# Changing a nanobody step by step against an Mrr domain-containing protein

The target is the restriction endonuclease type IV Mrr domain-containing protein from Bdellovibrio.

Target sequence: MVVLPLWREGLFMVQFLLSTLLSVSAAQAKDIRPLFDALADSGARYEIVGTVCEQVAKLNLEQDYPAPDYYVVTGIYYGNKKHVIGELDVVVFKSSDNKAVLVGEVKCWTNLSSARSKAMDQRQRFKAALSNGGGLIMGCTSQQTGCSFSKKNFKAVEKFVSISQDGGEKRGFDMTLGYSLEEMMVLREQLMQCQQRGECERP

Starting nanobody, numbered sequentially along the chain: DVQLQASGGGSVQAGGSLRLSCVASQNISGINWLGWYRQVPGSQRERVALIVKDRPVYAGSVEGRFTISRDNAKNSIYLQMNNLKPEDSAVYYCRAKDKNDYWGQGTQVTVSS

Predicted structure:
Amino acid sequence: MVVLPLWREGLFMVQFLLSTLLSVSAAQAKDIRPLFDALADSGARYEIVGTVCEQVAKLNLEQDYPAPDYYVVTGIYYGNKKHVIGELDVVVFKSSDNKAVLVGEVKCWTNLSSARSKAMDQRQRFKAALSNGGGLIMGCTSQQTGCSFSKKNFKAVEKFVSISQDGGEKRGFDMTLGYSLEEMMVLREQLMQCQQRGECERP
Amino acid sequence: DVQLQASGGGSVQAGGSLRLSCVASQNISGINWLGWYRQVPGSQRERVALIVKDRPVYAGSVEGRFTISRDNAKNSIYLQMNNLKPEDSAVYYCRAKDKNDYWGQGTQVTVSS
Repeated sequence: MVVLPLWREGLFMVQFLLSTLLSVSAAQAKDIRPLFDALADSGARYEIVGTVCEQVAKLNLEQDYPAPDYYVVTGIYYGNKKHVIGELDVVVFKSSDNKAVLVGEVKCWTNLSSARSKAMDQRQRFKAALSNGGGLIMGCTSQQTGCSFSKKNFKAVEKFVSISQDGGEKRGFDMTLGYSLEEMMVLREQLMQCQQRGECERP
Repeated sequence: DVQLQASGGGSVQAGGSLRLSCVASQNISGINWLGWYRQVPGSQRERVALIVKDRPVYAGSVEGRFTISRDNAKNSIYLQMNNLKPEDSAVYYCRAKDKNDYWGQGTQVTVSS
């Protein structure tokens, strides 16, 4: 009869340790499946590290600036006849007159202070390019029809914003994506692997 | 040139079932990318289900409720839709892609509560 108490104590210790380990492993990861489904046919170049965050920024902005009244473009080059000067990561246009209402710089960096500084440098570089008297040549980084923009499209921009993964507000970012850097990198990897398998649209 | 003809849409109450069919004008046995997409007015077309070679892939919103299949002998792609919800209401388009990208004309699905 004495042997039963010892076995019960041994089983209790094992069950307690398993419960503790399961509790620690119950992380609060957000569900990224809806982002994957929305981006599976994007055809974007997810091998470029920043692309996933630009695409998620586009999805978020489309909630605030819905079609058909607005449209969102990622990756607009600008420069002169000799050189590309910079790139706009995301731009919201009003459909009625094709005028930009929001220009955003999107950064998903480990070092958010450095990312914020880069976003501000990019913003100031673009504002300077708009203010100069010289011609400005603009185009899209991806193959798409109707990508014809000029300074005229940007004369009345209402907002210039910086956008980061979650946590960037503490470092002076204007907006966040609503997801952590880890969640964005998992999404990126899933989209890249899906493209490699031929199950997602490729560039 | 492949033409796709979608059919099988209609109106059904929530919880009901529908089966969509898409008939190709040519043999599709060599086409490795076949799928169904849907679009609600004012929104972008979204993926519902895909076959790559013989592997089905589903959007999270339909997994477990919808089944995509192909019948090469009939040059057809099917979407069996069970436990339909009002949010499944859309125009459904079939797609076949090889070196070219072919789309059906769409079939309306309306699910009432």

Every structure and every binding outcome described here is computed; nothing has been measured in a laboratory.

1. A note on L50I: this substitution is predicted to improve affinity for the target, so it enters the working design. Position 50 lies in CDR2 of the binder. Leu50 packs against the target's Glu199, whereas Ile50 only grazes it. Elsewhere, the binder's Gln44 gains a hydrogen bond to the target's Glu62. That new polar contact may contribute to the gain, since the contact at position 50 itself becomes lighter.

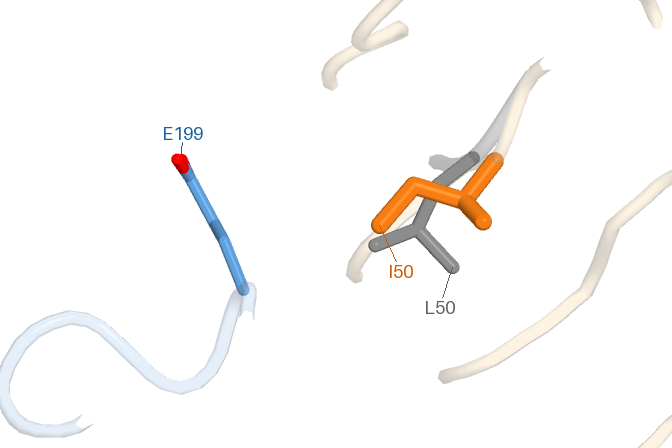
Close-up of L50I, with the old side chain in gray, the new one in orange and the target's Glu199 in blue. Each close-up shows one of several predicted models, with close polar atoms joined by dashes; the text counts only contacts that most of the models share.

2. Relative to the working design, R55Y is predicted to disfavor complex formation strongly, and it is dropped. Arg55, in CDR2, forms a salt bridge with the target's Glu199, although it also sits near the target's Arg197, which carries the same charge. The variant has no reliable modelled placement, so its contacts cannot be read. A likely factor is charge: tyrosine is neutral and cannot replace the salt bridge.

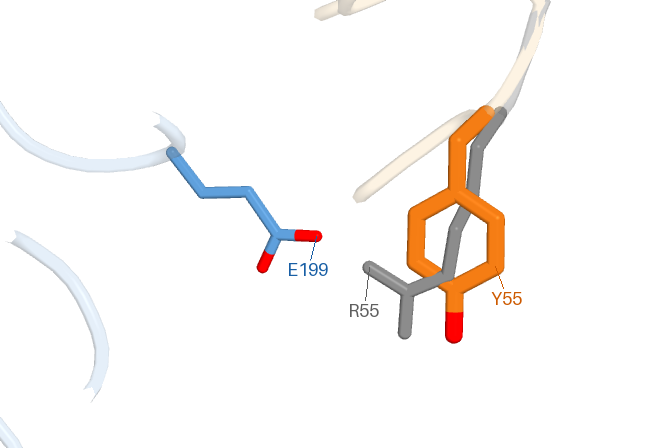
Close-up of R55Y, with the variant laid onto the earlier design's pose and the target's Glu199 drawn.

3. With R55N in place, the target is predicted to be engaged less well than by the working design, which stays unchanged. Arginine's salt bridge with the target's Glu199 disappears, and Asn55 makes no lasting contact of its own. The binder's Val52 also stops packing on Glu199. Asparagine is polar but uncharged, so the loss of positive charge beside an acidic residue probably matters here too.

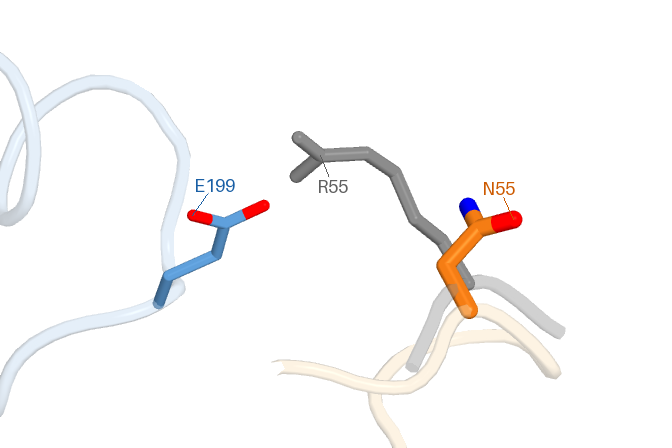
Close-up of R55N, showing the exchanged side chains beside the target's Glu199.

4. Summary for R95L: a large predicted setback, and the substitution is not kept. Arg95 belongs to CDR3, where it forms salt bridges with two acidic target residues, Asp41 and Glu201. Leucine is hydrophobic and uncharged, so it can make neither. The model does not settle on a trustworthy position for this variant, but losing a positive charge that faces two negative ones is a reasonable explanation.

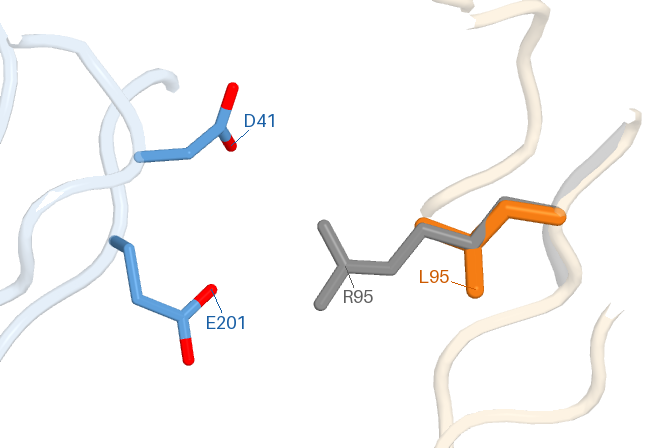
Close-up of R95L, with the variant laid onto the earlier design's pose and the target's Asp41 and Glu201 drawn.

5. Of the two, the working design and the R55P variant, the better predicted binder is the working design, by a wide margin. It therefore keeps Arg55 and its salt bridge with the target's Glu199. Proline has no charge to offer that glutamate, which probably counts against it. Because the variant's modelled pose is uncertain, no replacement contacts can be described.

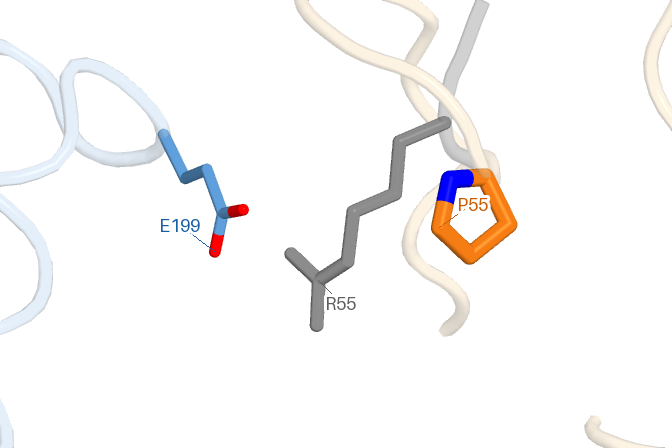
Close-up of R55P, with the old and new side chains shown near the target's Glu199.

6. A note on I50V: it is predicted to weaken affinity for the target, so the working design retains Ile50. In CDR2, isoleucine touches the target's Glu199 lightly, while valine makes no steady contact. The binder's neighboring Val52 loses its packing on Glu199 as well. Valine is the smaller side chain, and its shorter reach may be part of the reason.

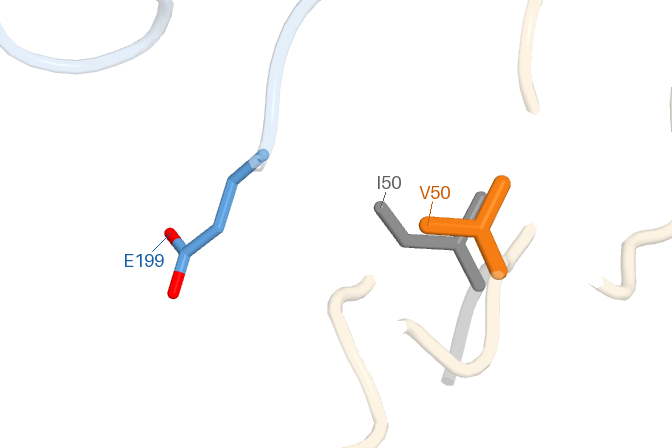
Close-up of I50V, with the target's Glu199 in blue.

7. Relative to the working design, A59R is predicted to favor complex formation, and it is carried forward. Position 59 is in CDR2, and both the old alanine and the new arginine pack on the target's Asp37. The listed contact is therefore the same before and after. What changes is size and charge: a positive side chain next to an acidic residue is plausibly more favorable, although no salt bridge is modelled.

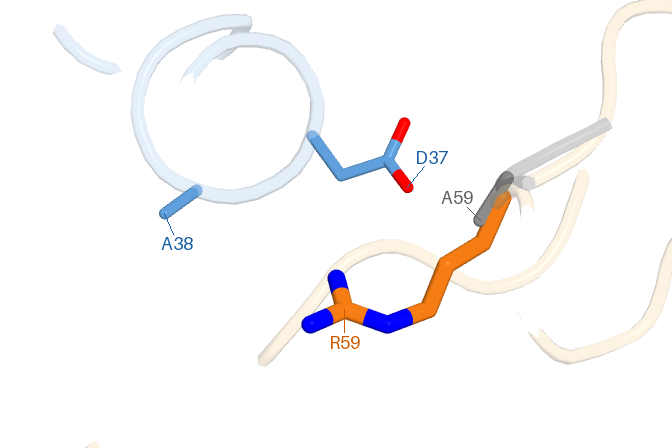
Close-up of A59R, with the target's Asp37 and Ala38 drawn around the exchanged side chain.

8. With R95H in place, the target is predicted to be engaged less well than by the working design, so Arg95 stays. The CDR3 arginine's salt bridges with the target's Asp41 and Glu201 are gone, and His95 holds no steady contact. The hydrogen bond from the binder's Gln44 to the target's Glu62 is lost too. Histidine is mostly uncharged at neutral pH, which makes it a weak substitute for arginine between two acids.

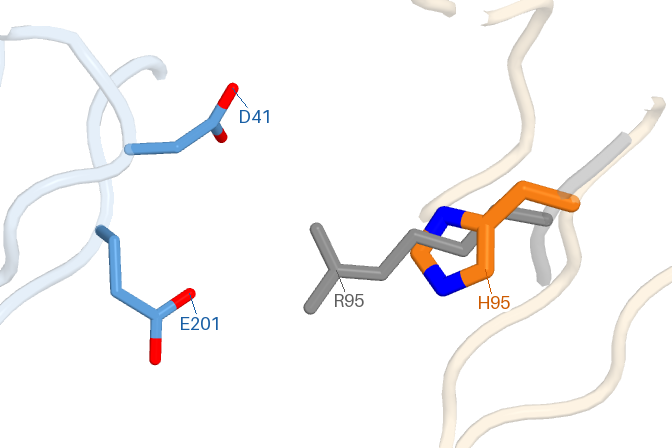
Close-up of R95H, with the target's Asp41 and Glu201 in blue.

9. Summary for Y58G: a large predicted setback, and the working design is unchanged. Tyr58, in CDR2, makes a hydrogen bond through its backbone to the target's Arg33. Glycine also has a backbone, so losing the side chain does not by itself rule out that bond. However, the variant's pose is too uncertain to show whether it survives. Glycine's lack of a side chain, and the flexibility that follows, may be the problem.

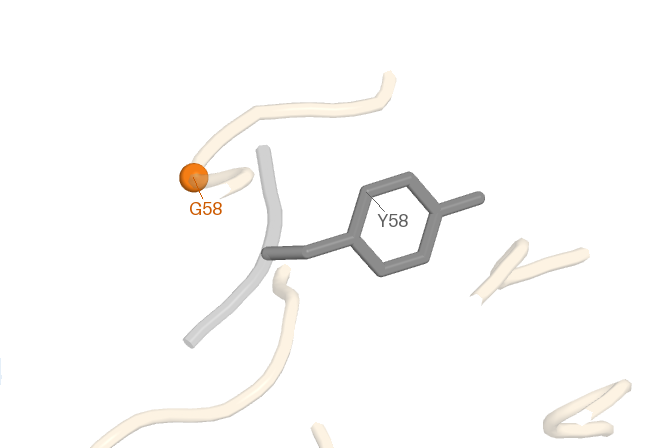
Close-up of Y58G, with no target residue close enough to the side chain to be drawn.

10. Of the two, the working design and the Y58F variant, the better predicted binder is neither; they come out about the same. The substitution is not carried forward, so Tyr58 remains. The backbone hydrogen bond to the target's Arg33 is present with either residue. Phenylalanine keeps the aromatic ring and lacks only the hydroxyl group, which suggests that this hydroxyl contributes little to binding.

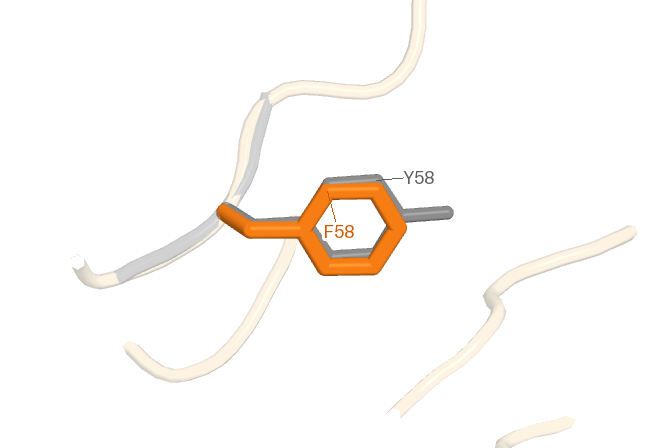
Close-up of Y58F, comparing the two aromatic side chains, with no target residue near enough to be drawn.

11. A note on R59G: it is predicted to weaken affinity for the target greatly, and Arg59 is kept. In the working design, this CDR2 arginine packs on the target's Asp37. Glycine has no side chain with which to do so, and it removes the positive charge as well. The variant lacks a dependable modelled pose, so the loss of this contact is a probable cause, not an observed one.

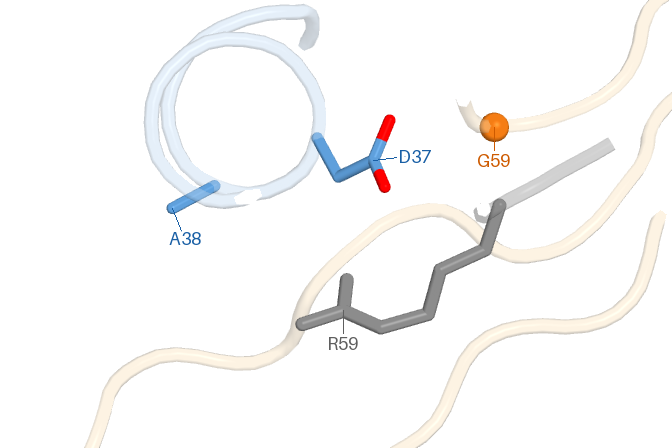
Close-up of R59G, with the target's Asp37 and Ala38 in blue.

12. Relative to the working design, I50Y is predicted to disfavor complex formation strongly, so Ile50 remains. With Arg59 present, Ile50 now packs on the target's Glu199. Tyr50 packs there too and adds a hydrogen bond to the same residue. The binder's Gln44, however, loses its hydrogen bond to the target's Glu62. These contacts do not account for so large a drop; tyrosine's bulk may disturb the fit.

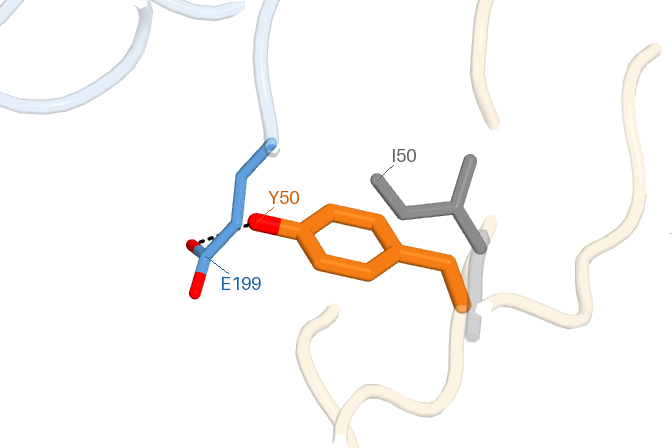
Close-up of I50Y, showing the isoleucine and tyrosine side chains beside the target's Glu199.

13. With R59H in place, the target is predicted to be engaged far less well than by the working design, which keeps Arg59. Both residues pack on the target's Asp37, so the contacts alone do not explain the result. Charge offers a possible reason: arginine is reliably positive beside this aspartate, whereas histidine is mostly neutral.

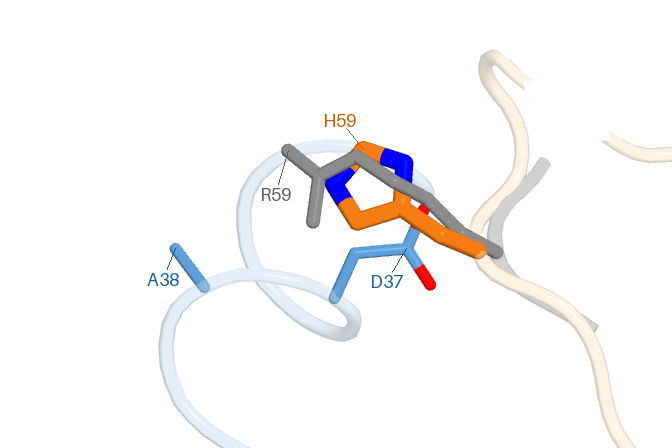
Close-up of R59H, with the target's Asp37 and Ala38 drawn.

14. Summary for R55K: a predicted improvement, and Lys55 enters the working design. Lysine preserves the positive charge in CDR2 and the salt bridge with the target's Glu199, and it adds packing on that residue. It still sits near the like-charged Arg197 of the target. There are losses elsewhere: the binder's Tyr37 gives up its hydrogen bond and packing with the target's Asp41, and Ile50 no longer packs on Glu199. The closer engagement of Glu199 may outweigh them.

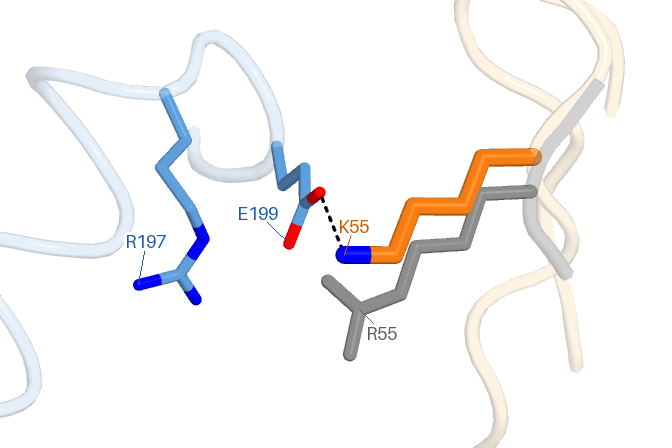
Close-up of R55K, with the target's Arg197 and Glu199 in blue.

15. Of the two, the working design and the W33T variant, the better predicted binder is the working design, by a wide margin. Trp33, in CDR1, packs across the target's Glu199, Cys200 and Glu201. Thr33 makes no steady contact with the target. The binder's Val52 gains packing on Glu199, but this does not appear to compensate. Threonine is much smaller than tryptophan and probably cannot cover the same surface.

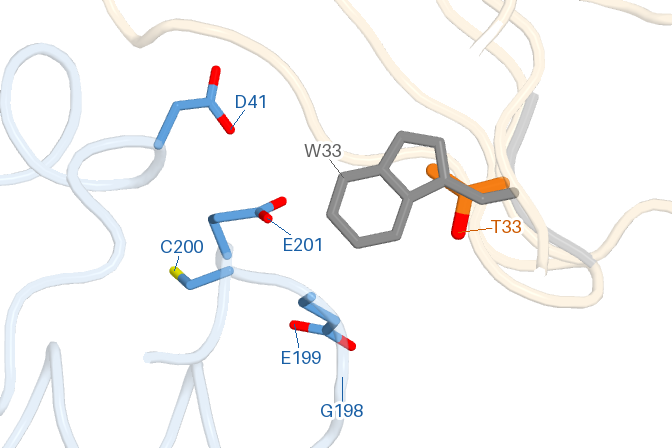
Close-up of W33T, with the target's Asp41, Gly198, Glu199, Cys200 and Glu201 drawn.

16. A note on V57W: it is predicted to weaken affinity for the target greatly, and Val57 stays. This CDR2 valine packs on the target's Glu199; tryptophan packs on the target's Phe36 instead. The binder's Tyr37 regains its contacts with Asp41, and Val52 packs on Glu199. Yet Lys55 loses its salt bridge and packing with Glu199, along with its proximity to Arg197. Tryptophan's size probably shifts the local fit at the expense of that charged contact.

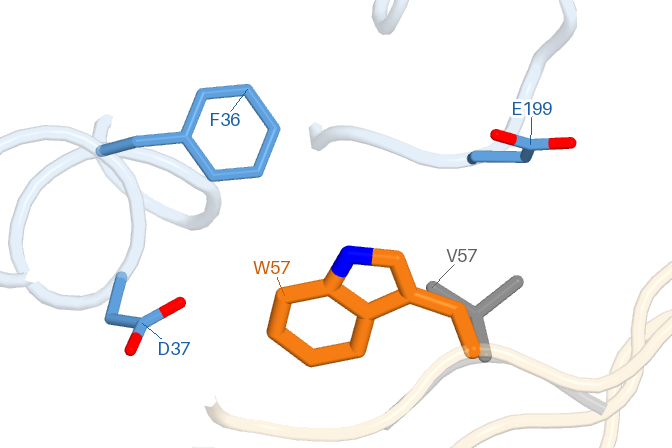
Close-up of V57W, with the target's Phe36, Asp37 and Glu199 in blue.

17. Relative to the working design, W33H is predicted to disfavor complex formation strongly, so Trp33 is retained. Its packing on the target's Glu199, Cys200 and Glu201 is reduced to a light touch on Gly198. The binder's Arg47 also loses its salt bridge and packing with Asp41, while Val52 gains packing on Glu199. Histidine is aromatic but smaller than tryptophan, which suggests that an aromatic ring alone is not enough here.

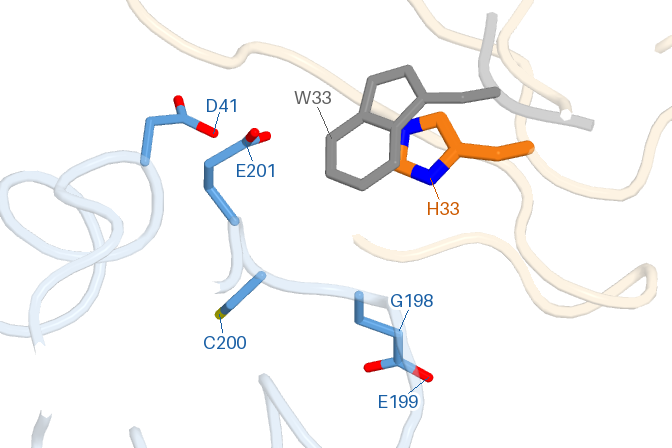
Close-up of W33H, showing both side chains with the target's Asp41, Gly198, Glu199, Cys200 and Glu201.

18. With V52P in place, the target is predicted to be engaged far less well than by the working design, and Val52 remains. This CDR2 valine only brushes the target's Gly198, and proline only brushes Glu199. The larger change is at the binder's Lys55, which loses its salt bridge and packing with Glu199. Tyr37 gains a hydrogen bond to Asp41. Proline's rigidity may disturb the loop that presents Lys55.

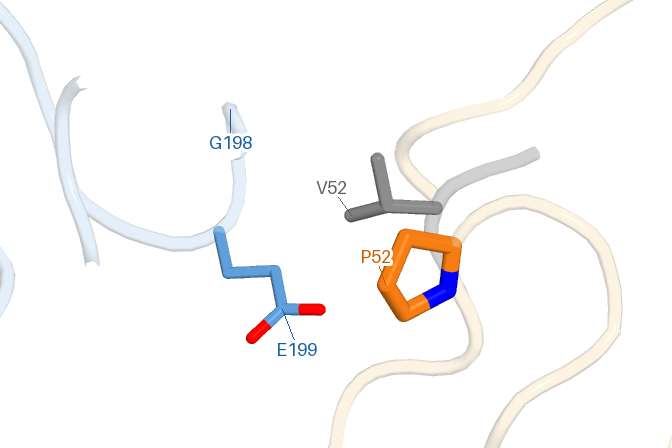
Close-up of V52P, with the target's Gly198 and Glu199 drawn.

The overall best design combines L50I, A59R and R55K, and it is predicted to bind far better than the starting nanobody.

Best design: DVQLQASGGGSVQAGGSLRLSCVASQNISGINWLGWYRQVPGSQRERVAIIVKDKPVYRGSVEGRFTISRDNAKNSIYLQMNNLKPEDSAVYYCRAKDKNDYWGQGTQVTVSS

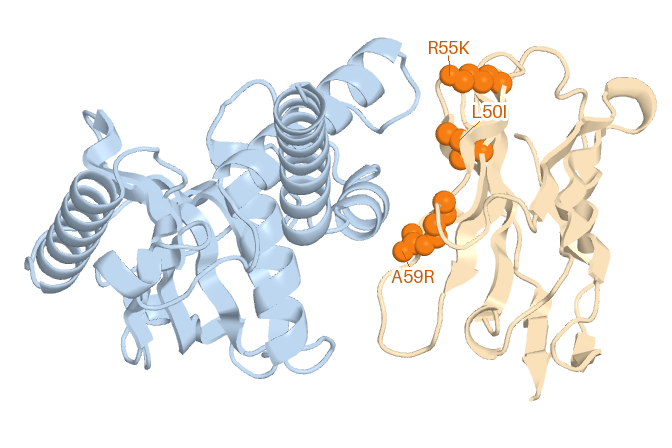
The whole complex, with the target in pale blue, the binder in pale orange and the side chains that differ from the start as orange spheres.

## What this target wants from a binder

The predictions favor a binder that brings positive charge to the target's acidic residues. Position 55 needs a basic side chain facing Glu199: lysine is preferred to arginine, and the neutral replacements all fare worse. Position 95 favors arginine near Asp41 and Glu201, since leucine and histidine both lose ground. Position 59 favors arginine beside Asp37, although the contacts do not fully explain why histidine falls so far behind.

Shape matters as well. Position 33 wants the broad surface of tryptophan. Position 50 favors isoleucine over leucine, valine and tyrosine, so neither less bulk nor more contacts guarantees a gain. At position 57, valine is preferred to tryptophan, and at position 52, valine to proline; both replacements cost Lys55 its hold on Glu199. Position 58 accepts tyrosine or phenylalanine but not glycine.

Other modelled contacts are worth preserving, though no substitution tests them: Arg47 with Asp41 and Glu199, Lys97 with Glu201, Glu63 with the target's Arg33, and the backbone of Gly60 with Asp37. The predictions advise against removing positive charge near the acidic residues, shrinking Trp33, or placing bulky or rigid residues in CDR2 where they may disturb Lys55.